Mutational series of an antibody Fv against an OB domain-containing protein

The starting design is an antibody Fv that sits on the strands and adjoining loops of an OB domain-containing protein from Methanococcales, mainly through its heavy chain. All structures and changes in binding described here are computational predictions, and none has been checked by experiment.

Target sequence: MRIPAKKIPINEITSGEFVETEGQWESNYIVTKTSKQVSRVAIYGIIVSKYTNTAKEFCSVTVEDLTGDIRVSGFKGMAKKLETFKKGDVVLVVGRLRKDLKENIYVFPEIVREVEADEFFLNVFENY

Starting design: VH: QVQLVQSGAEVKKPGSSVKVSCKASGYTNNDYLLSWVRQAPGQGLEWMGRILPIYDSTNYAQKFQGRVTITADKSTSTAYMELSSLRSEDTAVYYCARDEIVDGGDIGMVYWGQGTTVTVSS VL: QSVLTQPPSASGTPGQRVTISCSGSSSNFRGMDINWYQQLPGTAPKLLIYDNNKRPRGVPDRFSGSKSGTSASLAISGLQSEDEADYYCAASDASTKTEVFGGGIKLTVL

Structure prediction before any mutation:
């Protein structure tokens, strides 16, 4: 079953309480400060930095909206996709939430695509 | 947290094969890299290969190409390393190690299994 | 194809700062990210430093990493007896999409 992606500002993700699920059929989720449970997100933002490990076929970008920033990290085909973006690109990211070993929340992406600046502003302000 | 539990010690004859399992428990997902690393008695660490289970994608060190097969069963969160045509120099402790994302965008082998001793003798 | 070279041993006394090294023979060493692993006797390795100089959660700040030119270093300040272990540098080889460990260095605390 595919959980619908929730369009959500970055600060609402990063300020949420991350809940790890056990078992292979359940997704991790956050509980937002407004008490919503969110496991798949859709975020609009601007790429501000990129890290690549070519040997491991891994790429991570930092995406910033008007509320905060978050890392978006992928392997193989998604890593190749992320590598095509550059600092300043405006993107839509859809993916699942993960927690790293320093307890930071990041997105493991399913979709990343470039969008027009007006689409970015409309979607950011629509959620506030 | 992830815990990696490996199968028990094995004693094998030259020319045979060994298959070591590595089961992940706790928080698990299919979008990680899992490596196999061995260590012969008194020797250093030797990377053998890895699998990215979400894509069933493998990479092997040249030394082991053709003799090692790494697989994963995503439904049981278990990875396997099979080494064929065993010889005495394959006597070693075999570790599984899982790359996890560190600091949101870096990656390293953070979780290690307890090791499996494989002894190859006639 | 990439080779990481470490001296076979090092020693120090409690309270000292020791530096152990790792050097690359590959022309692309400058572009490699270096990880460091600690292996206490009879145990599995533990990630100590990643991305040249970053510490995972739970690793004391008396462990520090650096990289310049053709070498990388792990420094341990305030040396303690429990730091007696083998230390391995490691890097990813982008040309082969594989990993490589250095030969390891045995640190003895006297």

Residues are numbered sequentially along each chain. In heavy-chain CDR-H3, Ile101 lies against target Phe58 and Tyr106 and shares a backbone hydrogen bond with target Leu101. Heavy-chain Asp99 and Asp31 form salt bridges with target Lys56 and Arg98, respectively. CDR-H2 covers target Phe75, Lys76 and Phe108, while CDR-L3 rests on target Thr54, Ala55 and Glu57. Each mutant is built on and compared with the template, meaning the best design so far.

Mutant 1 carries heavy-chain N29F/V102P. In the template, Asn29 rests against target Arg98 and Val102 against target Leu101. The mutant is expected to bind about as well, and the template is unchanged. Phe29 finds no steady contact, and Pro102 only grazes target Arg71, Asp100 and Leu101. New hydrogen bonds from the CDR-H1 backbone to target Glu22 and Arg98 may offset the lost packing.

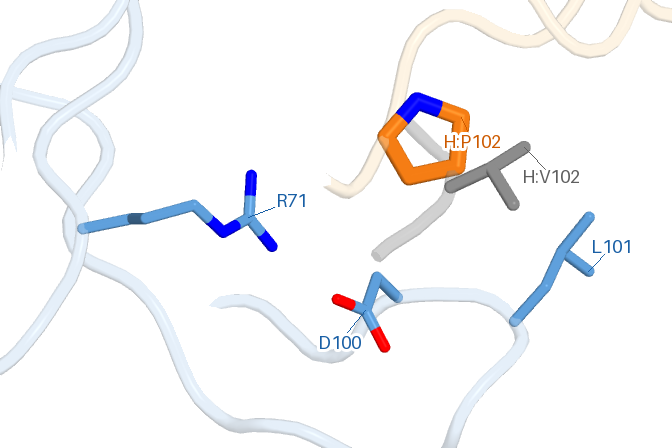
Heavy-chain V102P, with the old side chain in gray, the new one in orange and target Arg71, Asp100 and Leu101 in blue. Each close-up shows one of several predicted models, with close polar atoms joined by dashes; only those that persist from model to model count as bonds in the text.

Mutant 2, light-chain D93Y, replaces an aspartate that only brushes target Ala55. It is expected to be a stronger binder and becomes the template. The tyrosine makes equally little contact, so local packing does not explain the result. The pose shifts, however: heavy-chain Asp31 now meets target Phe75 and hydrogen bonds to target Tyr106, while heavy-chain Val110 leaves target Leu101. Any benefit is probably indirect.

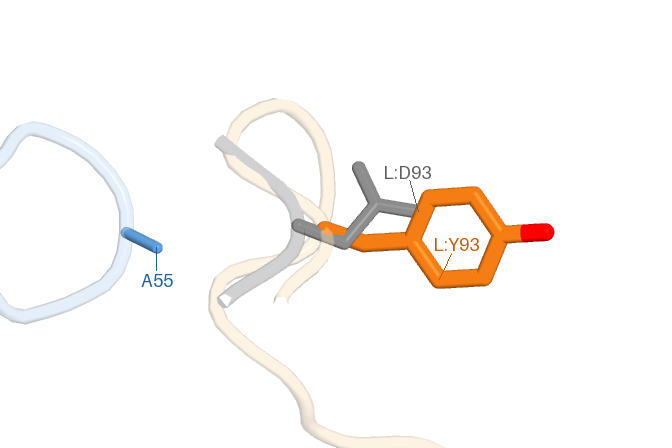
Light-chain D93Y beside target Ala55.

Mutant 3 combines heavy-chain N29F/G105R, at positions where Asn29 lies against target Arg98 and Gly105 skims target Tyr51. A stronger binder is expected, and both mutations are carried forward. Arg105 lies against target Tyr51, whereas Phe29 again has no steady partner. The pose shifts, bringing heavy-chain Thr28 to target Asn28 and Arg98, and heavy-chain Asp31 trades its contacts with target Phe75 and Tyr106 for a salt bridge to target Arg96. Arginine often pairs well with an aromatic ring, which is a plausible source of the gain, but neither mutation is tested alone.

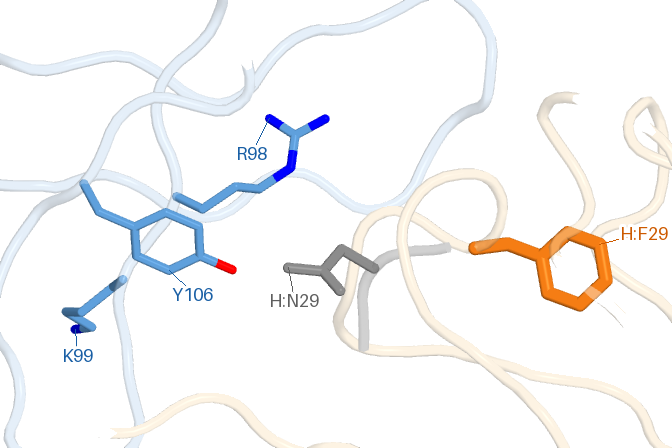
Heavy-chain N29F with target Arg98, Lys99 and Tyr106.

Mutant 4 is heavy-chain L33W/I101R. Leu33 contacts target Lys56 and Phe75, and Ile101 contacts target Phe58, Asp100 and Tyr106. This mutant is expected to be a weaker binder and is set aside. Trp33 keeps both partners and adds a hydrogen bond to the target Lys56 backbone. Arg101 keeps the backbone bond to target Leu101 and lies among target Phe58, Phe75 and Tyr106, hydrogen bonding to the tyrosine. Elsewhere, heavy-chain Asp31 loses its salt bridge to target Arg96, and heavy-chain Asn59 its bond to target Lys76. Accommodating two larger side chains, one of them charged, may cost more than their new contacts return.

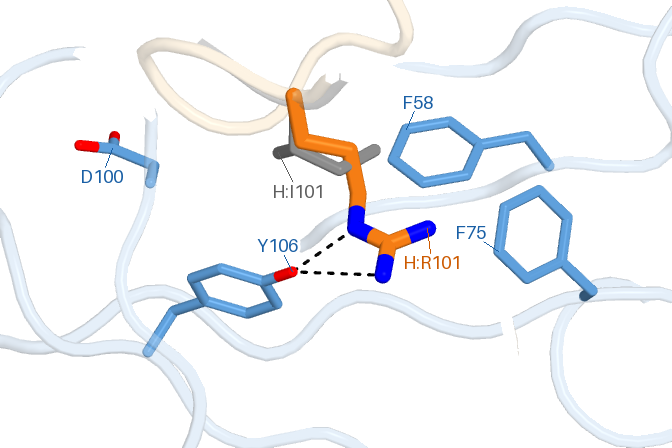
Heavy-chain I101R with target Phe58, Phe75, Asp100 and Tyr106.

Mutant 5 introduces heavy-chain D31N/L52W. Asp31 pairs with target Arg96 and Arg98 and touches target Phe108, while Leu52 sits on target Phe75. The prediction is for a weaker binder, so the template stands. Asn31 hydrogen bonds to target Arg98 but forms neither salt bridge. Trp52 spans target Phe75 and Lys76, and heavy-chain Leu33 loses its packing. Removing a negative charge beside two arginines is a likely cost, although crowding by the tryptophan could also contribute.

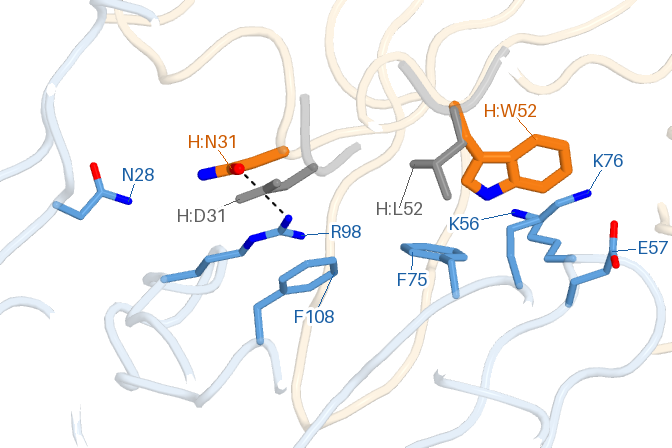
Heavy-chain D31N/L52W with target residues including Phe75, Lys76, Arg98 and Phe108.

Mutant 6, light-chain Y93D, restores the original aspartate where the tyrosine lightly touches target Ala55. Binding is expected to be essentially unchanged, and the template keeps Tyr93. The aspartate is just as peripheral, and heavy-chain Asp31 loses its salt bridge to target Arg96. The earlier advantage of tyrosine therefore seems to depend on the surrounding sequence or pose.

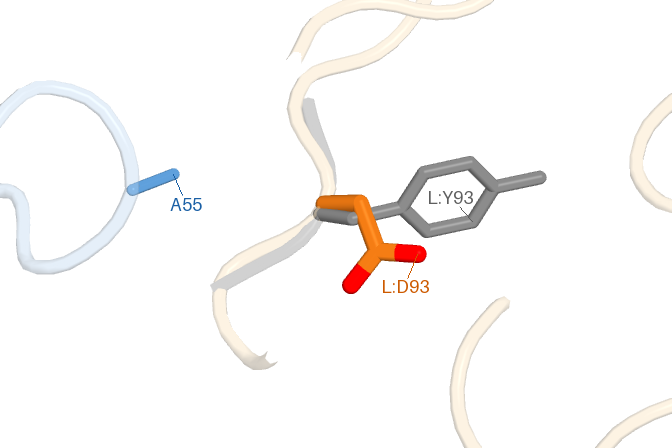
Light-chain Y93D beside target Ala55.

Mutant 7 carries heavy-chain I54Q/G104E. Ile54 rests on target Phe108, and Gly104 lies just within reach of target Tyr51, Phe58, Ser60, Arg71 and Ser73. It is expected to be a weaker binder, and neither mutation is kept. Gln54 only brushes target Arg98 and Phe108, while Glu104 meets target Tyr51. Heavy-chain Ile101 exchanges target Asp100 for target Asn53 and Lys56. Either the lost hydrophobic contact or a rearrangement of CDR-H3 around the new side chain could be responsible.

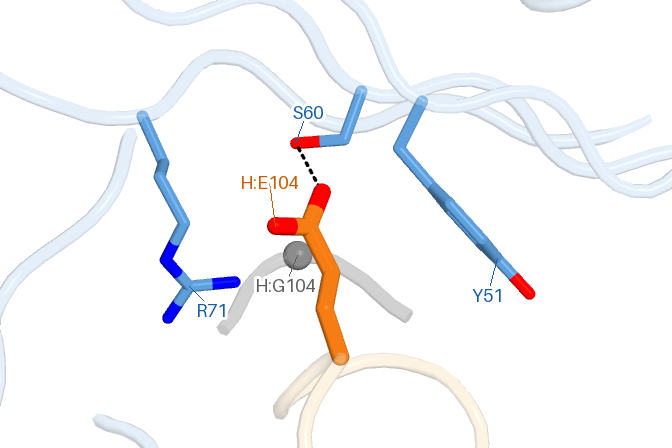
Heavy-chain G104E with target Tyr51, Ser60 and Arg71, the old binder superimposed on the new pose.

Mutant 8, heavy-chain R105Y, replaces the arginine lying against target Tyr51. A weaker binder is expected, and arginine stays. Tyr105 scarcely reaches the target ring, and heavy-chain Ile101 loses its backbone bond to target Leu101 and its contact with target Asp100. The long, flexible, cationic arginine appears to suit this spot better than a second aromatic ring, and may help keep the loop seated.

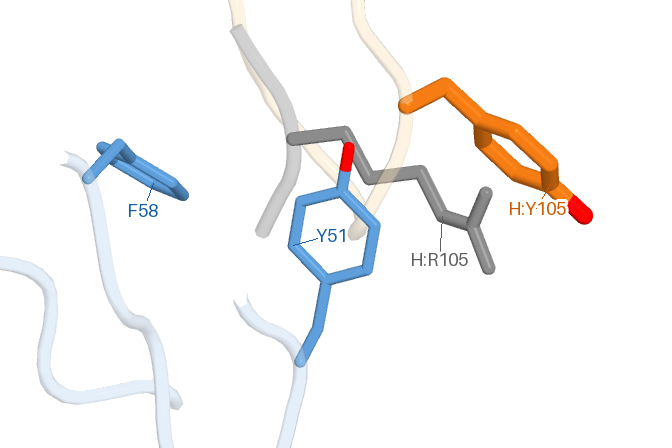
Heavy-chain R105Y with target Tyr51 and Phe58.

Mutant 9 is heavy-chain Y32F/N59Y. Tyr32 grazes target Arg98, Lys99 and Tyr106, and Asn59 hydrogen bonds to target Lys76. The mutant is expected to be a comparable binder and does not replace the template. Phe32 remains marginal, while Tyr59 lies against target Glu57 and hydrogen bonds to it. Light-chain Glu99 gains a salt bridge to target Lys56 as heavy-chain contacts with target Asn28, Arg98 and Asp100 loosen, suggesting a roughly even exchange.

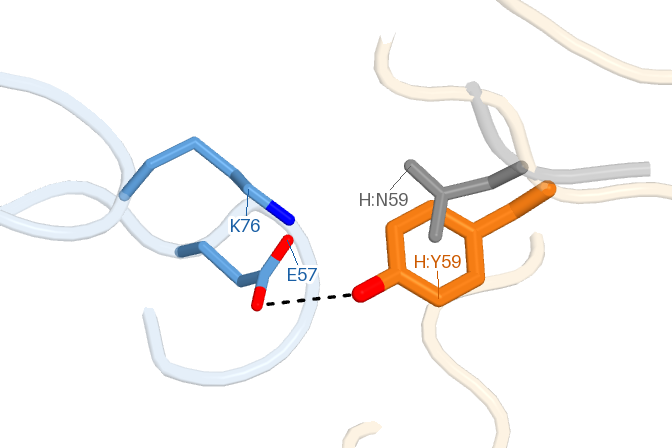
Heavy-chain N59Y with target Glu57 and Lys76.

Mutant 10 introduces light-chain P56L/E99D. Pro56 makes only glancing contact with target Leu101, as does Glu99 with target Lys56. This mutant is expected to be a stronger binder and becomes the template. Leu56 now sits against target Leu101, and Asp99 forms a salt bridge with target Lys56. That lysine loses contact with heavy-chain Leu33 and comes close to the like charge of heavy-chain Arg50. The added hydrophobic contact and charge pair probably outweigh these costs, though their contributions cannot be separated.

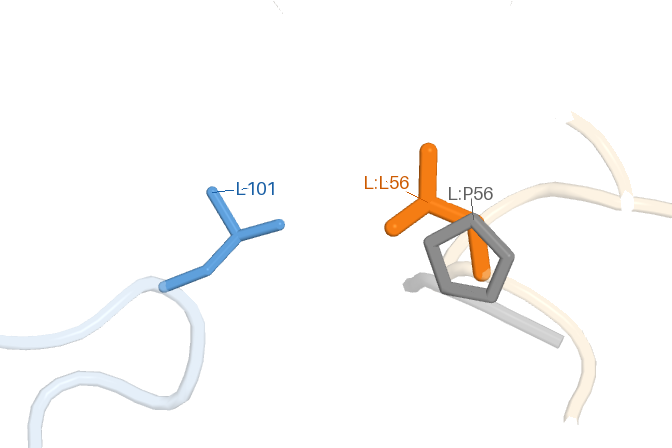
Light-chain P56L beside target Leu101.

Mutant 11 is heavy-chain D103Q. Asp103 forms salt bridges with target Arg71 and Lys102, and its backbone hydrogen bonds to target Asp100, whose negative charge lies close by. The result is expected to be a much weaker binder, and the aspartate is retained. Gln103 makes only a backbone hydrogen bond to target Arg71. Heavy-chain Ile101 also loses its bond to target Leu101 and its packing against target Asp100 and Tyr106. The carboxylate thus appears to anchor the loop, a benefit exceeding any repulsion from the nearby acid.

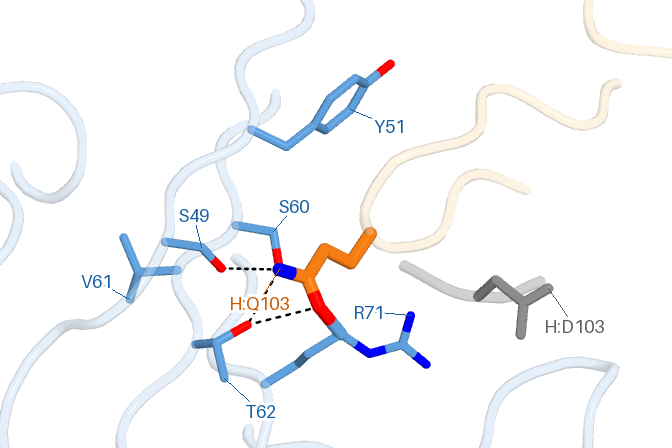
Heavy-chain D103Q with target residues including Tyr51, Ser60 and Arg71, the old binder superimposed on the new pose.

Mutant 12 combines heavy-chain R50S/light-chain R57S. Heavy-chain Arg50 hydrogen bonds to the target Ala55 backbone near target Lys56, and light-chain Arg57 to the target Leu101 backbone. Little change in binding is expected, and the template keeps both arginines. Neither serine holds a steady contact, but heavy-chain Asp106 gains packing against target Phe58, and light-chain Ser92 against target Ala55. These adjustments and relief of repulsion near target Lys56 may balance the losses, which include that lysine's salt bridge to heavy-chain Asp106.

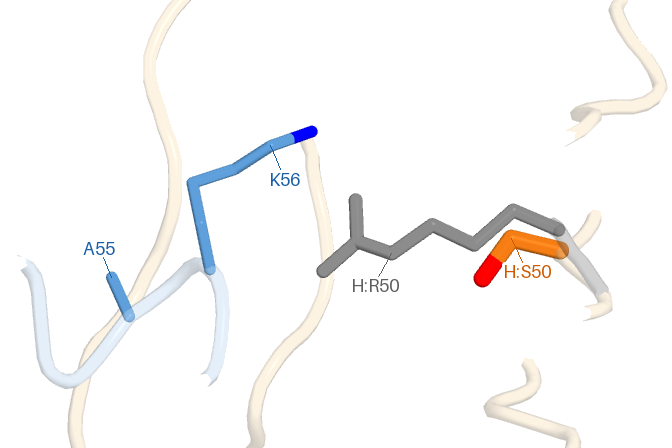
Heavy-chain R50S with target Ala55 and Lys56.

Mutant 13 carries heavy-chain D31W/E100W. Asp31 bridges target Arg96 and Arg98 and touches target Phe108, and Glu100 lies against target Leu101. A far weaker binder is expected, and the pair is dropped. Trp31 retains only the contact with target Phe108. Trp100 meets target Asp100 and Leu101 and hydrogen bonds to the target Lys99 backbone. As in mutant 5, the lost salt bridges are a likely cause, but in both cases a second mutation accompanies the change.

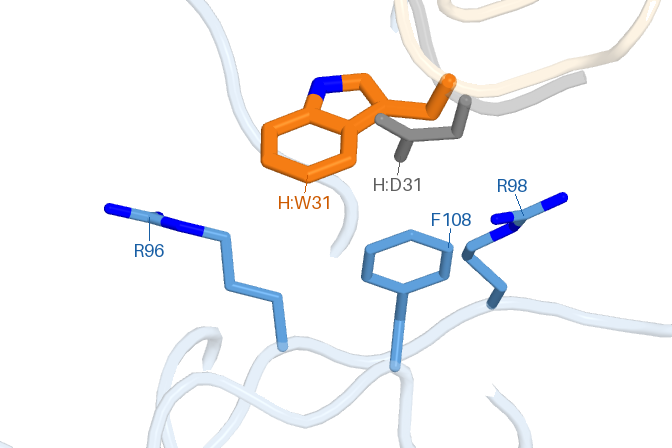
Heavy-chain D31W with target Arg96, Arg98 and Phe108.

Mutant 14, heavy-chain S57R, replaces a serine that touches and hydrogen bonds to target Lys76. It is expected to bind much like the template and is not adopted. The arginine stays against target Lys76 and forms a salt bridge with target Glu57, but the lysine loses its hydrogen bonds to heavy-chain positions 57 and 59. The gain and losses appear to cancel.

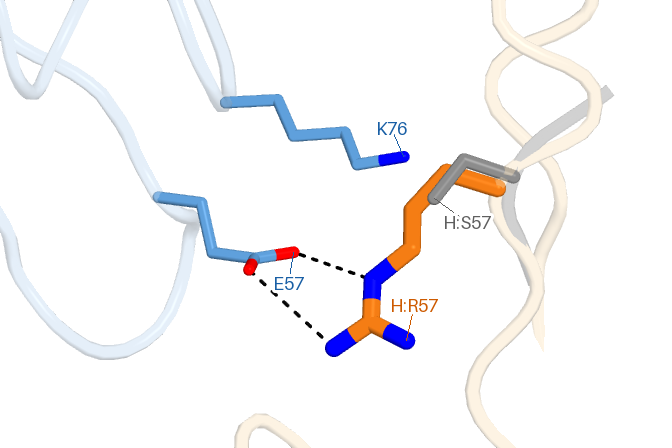
Heavy-chain S57R with target Glu57 and Lys76.

The best design of the series is mutant 10, which carries heavy-chain N29F/G105R and light-chain P56L/D93Y/E99D. It is expected to be a much stronger binder than the starting design, and its interface is predicted with confidence.

Final design: VH: QVQLVQSGAEVKKPGSSVKVSCKASGYTFNDYLLSWVRQAPGQGLEWMGRILPIYDSTNYAQKFQGRVTITADKSTSTAYMELSSLRSEDTAVYYCARDEIVDGRDIGMVYWGQGTTVTVSS VL: QSVLTQPPSASGTPGQRVTISCSGSSSNFRGMDINWYQQLPGTAPKLLIYDNNKRLRGVPDRFSGSKSGTSASLAISGLQSEDEADYYCAASYASTKTDVFGGGIKLTVL

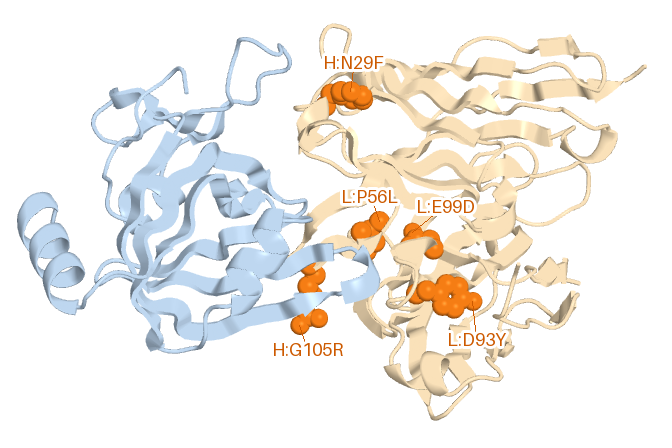
The final complex, with the target in pale blue, the binder in pale orange and side chains that differ from the start as orange spheres.

Overall, the predictions favor a binder that meets this target's basic residues with carboxylates. The clearest case is heavy-chain Asp103, paired with target Arg71 and Lys102. Evidence from double mutants also supports heavy-chain Asp31 at target Arg96 and Arg98, and light-chain Asp99, which joins heavy-chain Asp99 and Asp106 around target Lys56. Among these charge pairs, the favored design places aliphatic side chains on hydrophobic surfaces: heavy-chain Ile101 on target Phe58 and Tyr106, heavy-chain Leu33 and Leu52 on target Phe75, and light-chain Leu56 on target Leu101. At heavy-chain position 105, arginine is preferred to tyrosine against target Tyr51, whereas heavy-chain positions 50, 57 and 59 appear tolerant of the changes tried. The predictions argue against neutralizing the anchoring aspartates or disturbing the backbone bond between CDR-H3 and target Leu101. Less certainly, they disfavor tryptophans in the heavy-chain contact surface and polar or charged replacements for heavy-chain Ile54 and Ile101.